# Mutating an antibody Fv against a DUF302 protein

The target was a DUF302 domain-containing protein from Pseudomonadota, or possibly one domain of it. Its binding site spanned a helix, several strands and nearby loops.

Target sequence: MPDEKLKKLCDNATAAHARIQQEFITINPIVGVSQHMRQNGVPADAMTIECFGSDKRIILVLHDQAPDLISYQLTYKDKDPEKAFMRIPFSEMTADKLYELIKEYFA

Starting Fv: VH: EVHLLESGGNLVQPGGSLRLSCAASGFTLLTYYESWVRQAPGKGLEWVSGVYTIVGVADYADAVKGRFTITRDNSKNTLYLQMNSLRAEDTAIYYCAKVYGSVDGTPQRSWGQGTLVTVSS VL: DIQMTQSPSSLSASVGDRVTITCQASQDISSLLAWYQQKPGKAPELRIYDASKLHTGVPSRFSGSGSGTDFTFTISSLQPEDIATYYCQQYRSTLWTFGPGTKVDIK

Every structure and binding effect here comes from computation, not experiment. Numbering is sequential along each chain, and antibody residues are marked heavy or light.

## Heavy L30F

Heavy L30, in CDR-H1, lay against target D80 and F85 and shared a backbone hydrogen bond with D80. Phenylalanine was predicted to diminish binding sharply. No reliable pose emerged, perhaps because the ring fitted poorly.

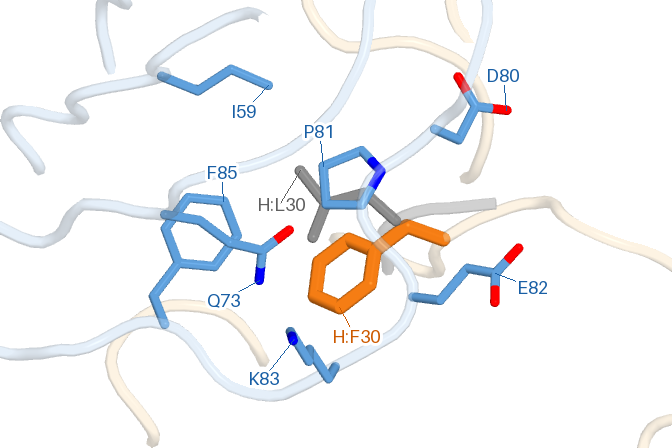
Heavy L30F near target D80 and F85, with the old side chain gray, the new one orange and target residues blue. Here and below, any dashes link polar atoms that lie close in one sampled model; a bond that most other predictions lack is treated as absent in the text.

## Heavy V57Y + V103Y

Heavy V57 touched target Q65, while heavy V103, in CDR-H3, sat on target M37, A46 and I59. The double mutant was far inferior by the score. Its placement was uncertain; either tyrosine may have been too bulky.

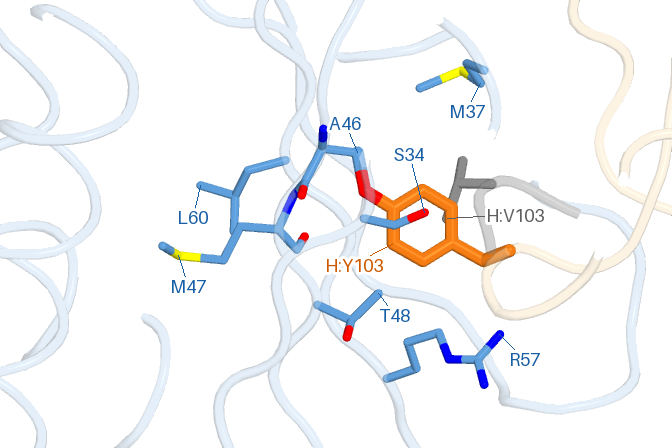
Heavy V103Y near target S34, M37 and A46.

## Heavy Y32N + G56R

Heavy Y32 covered target M37 and V42, and heavy G56 grazed target R87. Together the mutations were predicted to be severely damaging. The model gave no dependable complex, though lost hydrophobic cover or repulsion between arginines could have contributed.

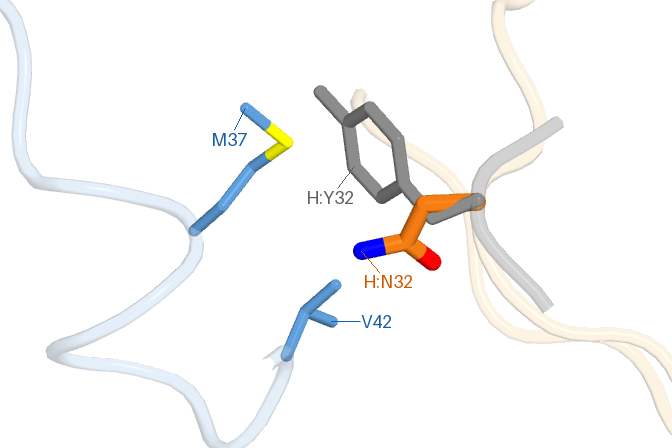
Heavy Y32N, overlaid on the earlier pose, beside target M37 and V42.

## Heavy L29Q + V103I

Heavy L29 skimmed target K79, D80 and E82. Heavy V103, besides its hydrophobic contacts, bonded through its backbone to target S34 and D80. This pair was predicted to boost binding and became the best design so far.

Heavy Q29 made no lasting contact, and heavy I103 stayed on target M37, A46 and I59 without those bonds. Heavy P107 and R109 gained hydrogen bonds to target N40. Isoleucine may have filled the hydrophobic patch better, but neither mutation was tested alone.

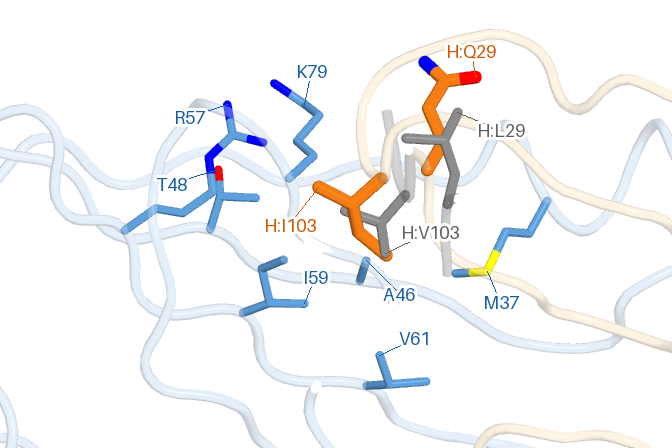
Heavy L29Q + V103I with target M37, A46, I59 and K79.

## Heavy T106N + light Y49A

Heavy T106 brushed target H36 and N40, while the framework residue light Y49 rested on target Q39 and N40. By the score, the mutant was inferior to the best design so far. Heavy N106 remained peripheral and light A49 lost contact, suggesting that the ring had been useful against the target's amides.

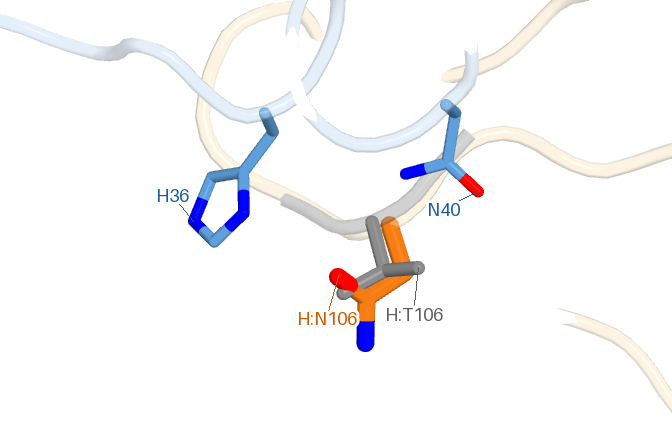
Heavy T106N beside target H36 and N40.

## Light Y91N

Light Y91, in CDR-L3, lay across target Q39, N40 and G41 and hydrogen-bonded to the Q39 backbone. Asparagine was predicted to be harmless, but brought no gain and was not kept. It touched only target G41; new contacts from heavy Y52 to target V42 and light L32 to target Q39 may have compensated.

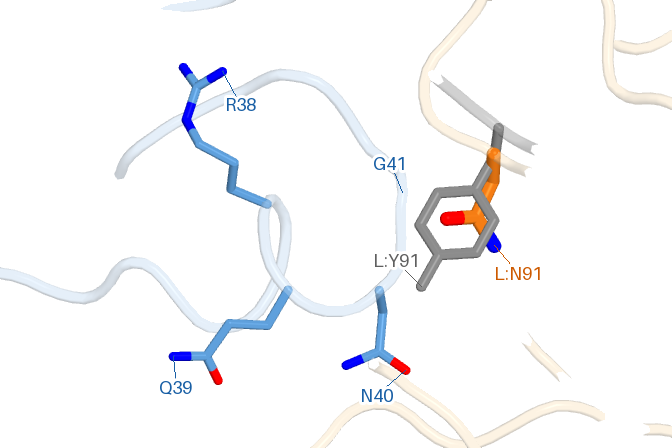
Light Y91N beside target Q39, N40 and G41.

## Heavy L30K

In the best design so far, heavy L30 leaned on target F85. Lysine was predicted to be very harmful. No trustworthy pose remained; a charge may be costly against that ring, even with acidic residues nearby.

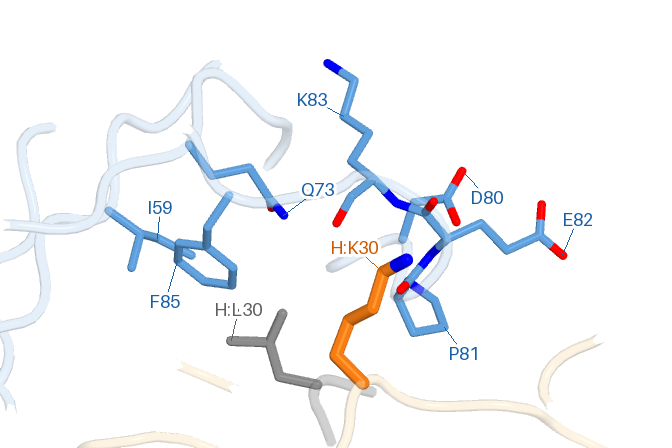
Heavy L30K, overlaid on the earlier pose, near target D80, E82 and F85.

## Heavy R109D

Heavy R109, in CDR-H3, lay against target N40 and hydrogen-bonded to its backbone and side chain. Reversing the charge was predicted to diminish binding greatly. The complex could not be modelled reliably, plausibly because aspartate lacks arginine's reach and hydrogen-bond donors.

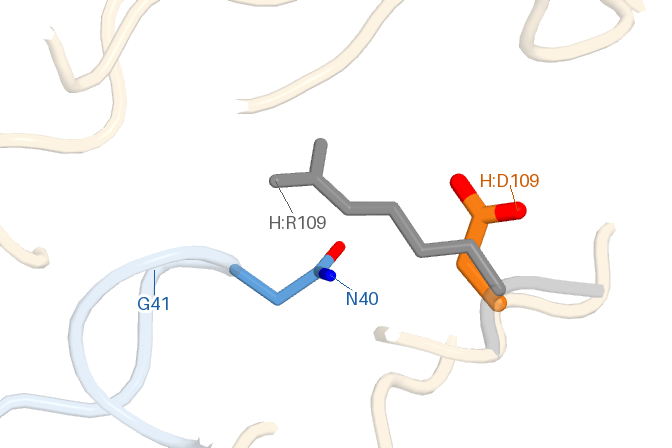
Heavy R109D, overlaid on the earlier pose, beside target N40 and G41.

## Heavy G56S + R109I

Heavy G56 only just reached target R87, whereas heavy R109 held target N40. The combination was predicted to be harmful. Heavy S56 gained a hydrogen bond to target R87, but heavy I109 had no stable contact, a loss that probably outweighed the gain.

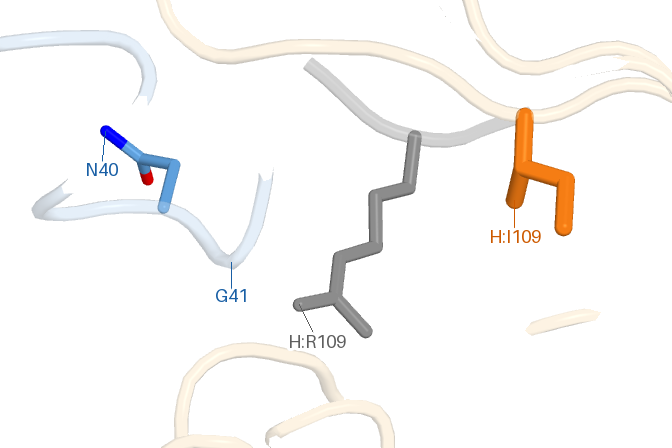
Heavy R109I beside target N40 and G41.

## Heavy I54V + V55I

In CDR-H2, heavy I54 touched target V61 and F85, and heavy V55 touched target H63 and A66. Swapping them was inferior by the score. Both positions kept their partners, and heavy I55 reached target Q65 as heavy V57 left it. These small shifts did not clearly explain the decline.

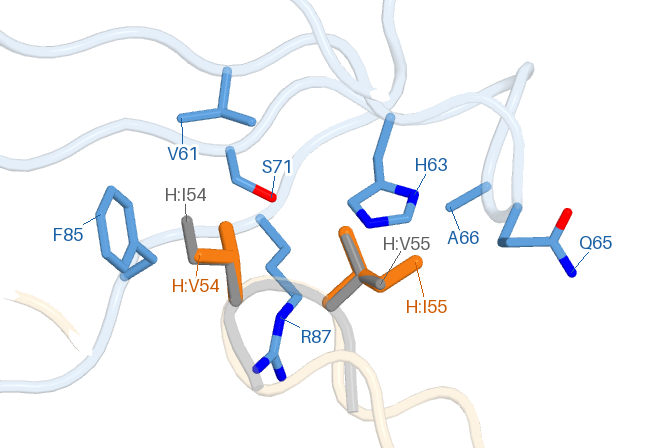
Heavy I54V + V55I with target V61, H63, Q65, A66 and F85.

## Heavy Y32F

Heavy Y32 held its ring against target M37 and V42. Removing its hydroxyl was predicted to be advantageous, and the mutation was carried forward. Heavy F32 kept both contacts, while heavy I103 added target V61 and D80. A wholly nonpolar ring probably suited methionine and valine better.

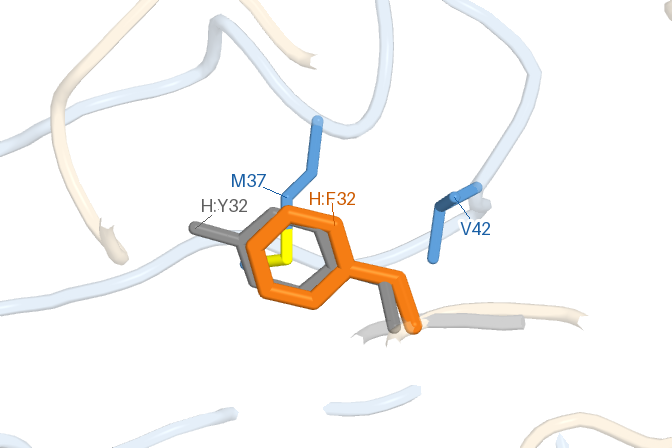
Heavy Y32F beside target M37 and V42.

## Heavy L30H

Heavy L30 now contacted target D80 and F85, with a backbone bond to D80. Histidine was far inferior by the score. It preserved those contacts, so they did not explain the drop, although heavy I103 lost target V61. Given the phenylalanine and lysine results, both leucine's shape and its nonpolar character seemed to matter.

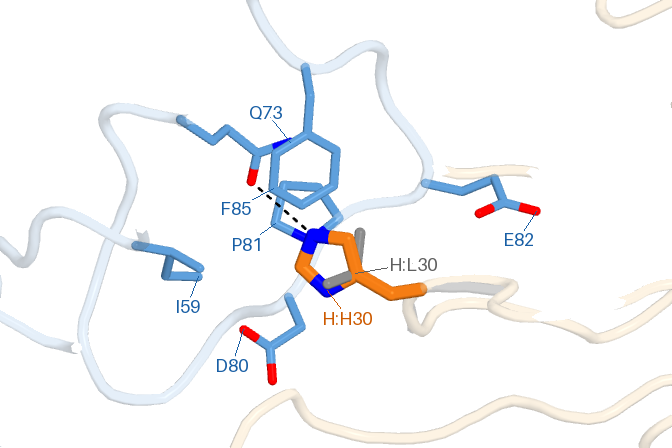
Heavy L30H near target D80 and F85.

## Heavy Y33I + I103S

Heavy Y33 grazed target V42, while heavy I103 nestled among target M37, A46, I59, V61 and D80. These mutations were predicted to be highly damaging. No credible pose was found. Small, polar serine may have left the hydrophobic patch unfilled, though losing the tyrosine could also have mattered.

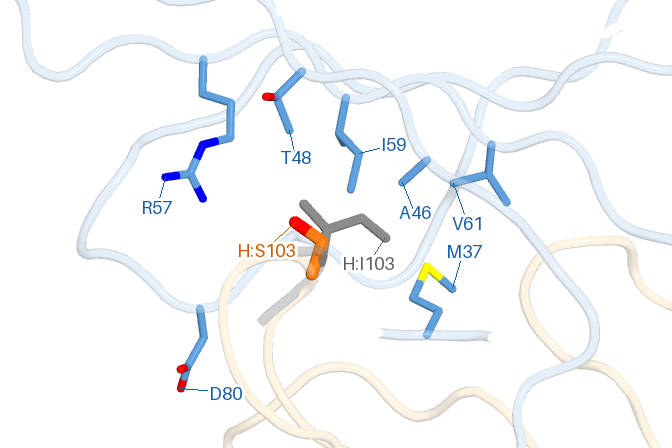
Heavy I103S near target M37, A46, I59 and V61.

## Heavy F32A

Heavy F32 covered target M37 and V42. Trimming it to alanine was predicted to diminish binding steeply. Heavy A32 made no sustained contact, and heavy L30 and T31 lost backbone bonds to target D80 and E82. The ring probably braced CDR-H1 as well as burying hydrophobic surface.

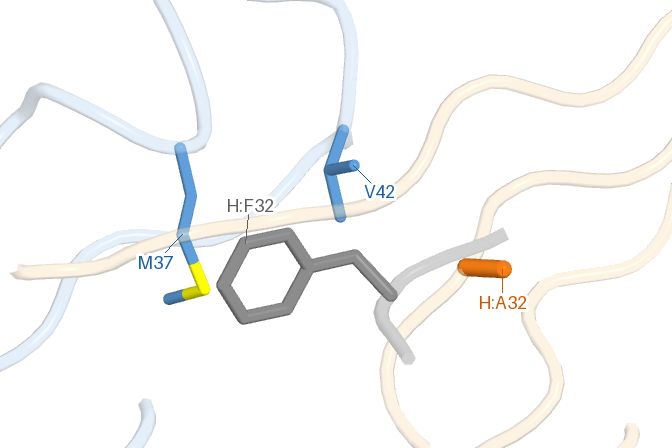
Heavy F32A beside target M37 and V42.

## Heavy Y52W + light R92D

Heavy Y52, in CDR-H2, spanned target V42, P43, H63 and Q65; light R92 had no regular target partner. The pair was predicted to be helpful and became the best design so far.

Heavy W52 extended to target G41, and heavy D59, D104 and T106 gained hydrogen bonds to target Q65, S34 and Q39, respectively. The larger ring may have covered the target loop better. Light D92 made no lasting contact, but an indirect effect of its charge could not be excluded.

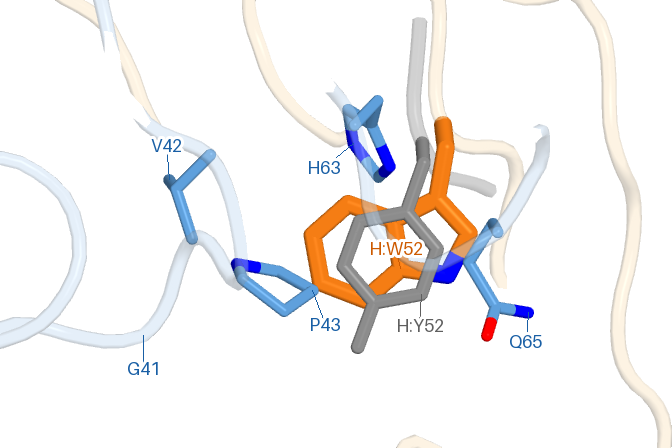
Heavy Y52W with target G41, V42, P43, H63 and Q65.

## Heavy I103L

Heavy I103 sat on target M37, A46, I59 and V61, its backbone bonded to target D80. Leucine was predicted to diminish binding. It lost target V61 and traded the D80 bond for one to target S34, while heavy D104 lost its salt bridge to target R57. Branching close to the backbone apparently fitted better here.

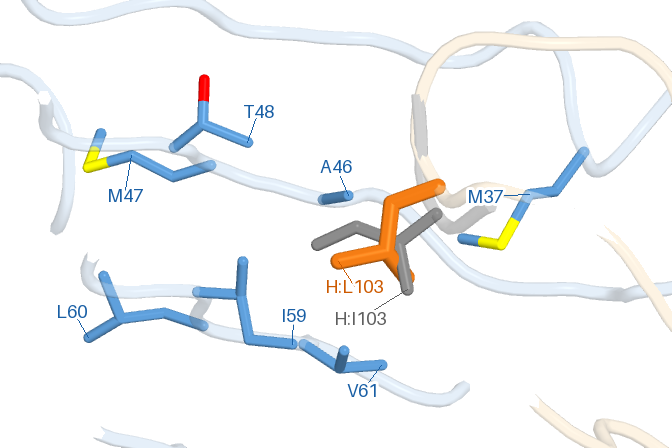
Heavy I103L near target M37, A46, I59 and V61.

## Light L32F + Y49L

Light L32 skimmed target R38, and light Y49 lay on target Q39 and N40. The mutant was inferior by the score. Light F32 reached target Q39, N40 and G41, but light L49 lost contact and heavy W52 left target G41. The new ring seemingly could not offset these losses.

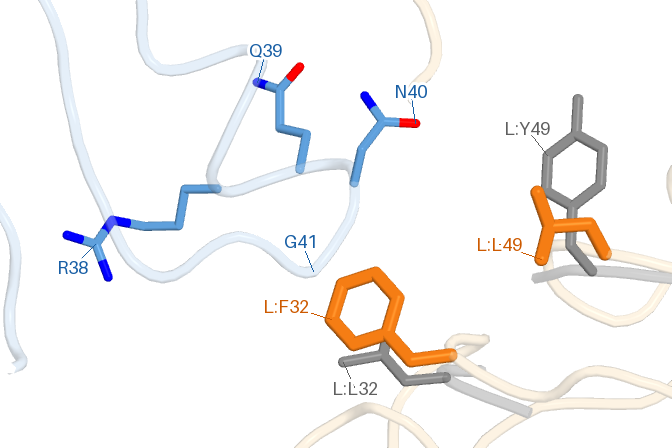
Light L32F + Y49L near target R38, Q39, N40 and G41, with the old binder overlaid on the new pose.

## The final design

The overall best design carried heavy L29Q + Y32F + Y52W + V103I and light R92D. It was far superior to the start by the score, and its interface was modelled with confidence.

Final Fv: VH: EVHLLESGGNLVQPGGSLRLSCAASGFTQLTFYESWVRQAPGKGLEWVSGVWTIVGVADYADAVKGRFTITRDNSKNTLYLQMNSLRAEDTAIYYCAKVYGSIDGTPQRSWGQGTLVTVSS VL: DIQMTQSPSSLSASVGDRVTITCQASQDISSLLAWYQQKPGKAPELRIYDASKLHTGVPSRFSGSGSGTDFTFTISSLQPEDIATYYCQQYDSTLWTFGPGTKVDIK

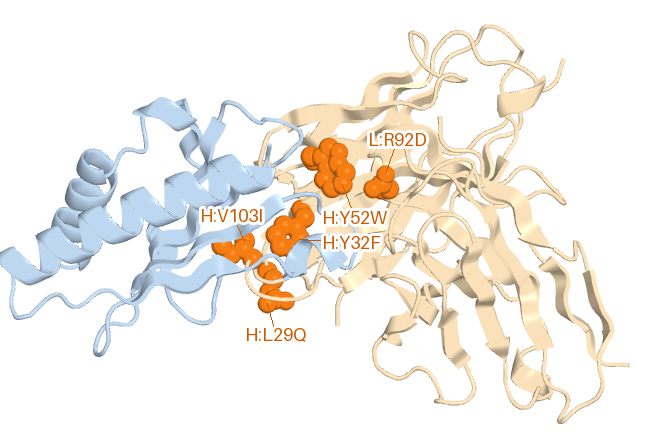
The final complex, with the target pale blue, the binder pale orange and side chains that differ from the start as orange spheres.

## What this target wants from a binder

The predictions favored a closely fitted hydrophobic core from the heavy chain: leucine at heavy 30 against target F85, phenylalanine at heavy 32 over target M37 and V42, and isoleucine at heavy 103 among target M37, A46, I59 and V61. They also favored keeping heavy I54 and V55, and placing tryptophan at heavy 52, though that was tested only alongside light R92D.

Around target Q39 and N40, they favored the long hydrogen-bond donor heavy R109 and probably the ring of light Y49, which was replaced only in double mutants. Light Y91 tolerated asparagine.

The changes to avoid, by these predictions, were rings or a positive charge at heavy 30, a small side chain at heavy 32, and an acidic or aliphatic one at heavy 109. At heavy 103, tyrosine and serine were suspect, and even leucine was disfavored.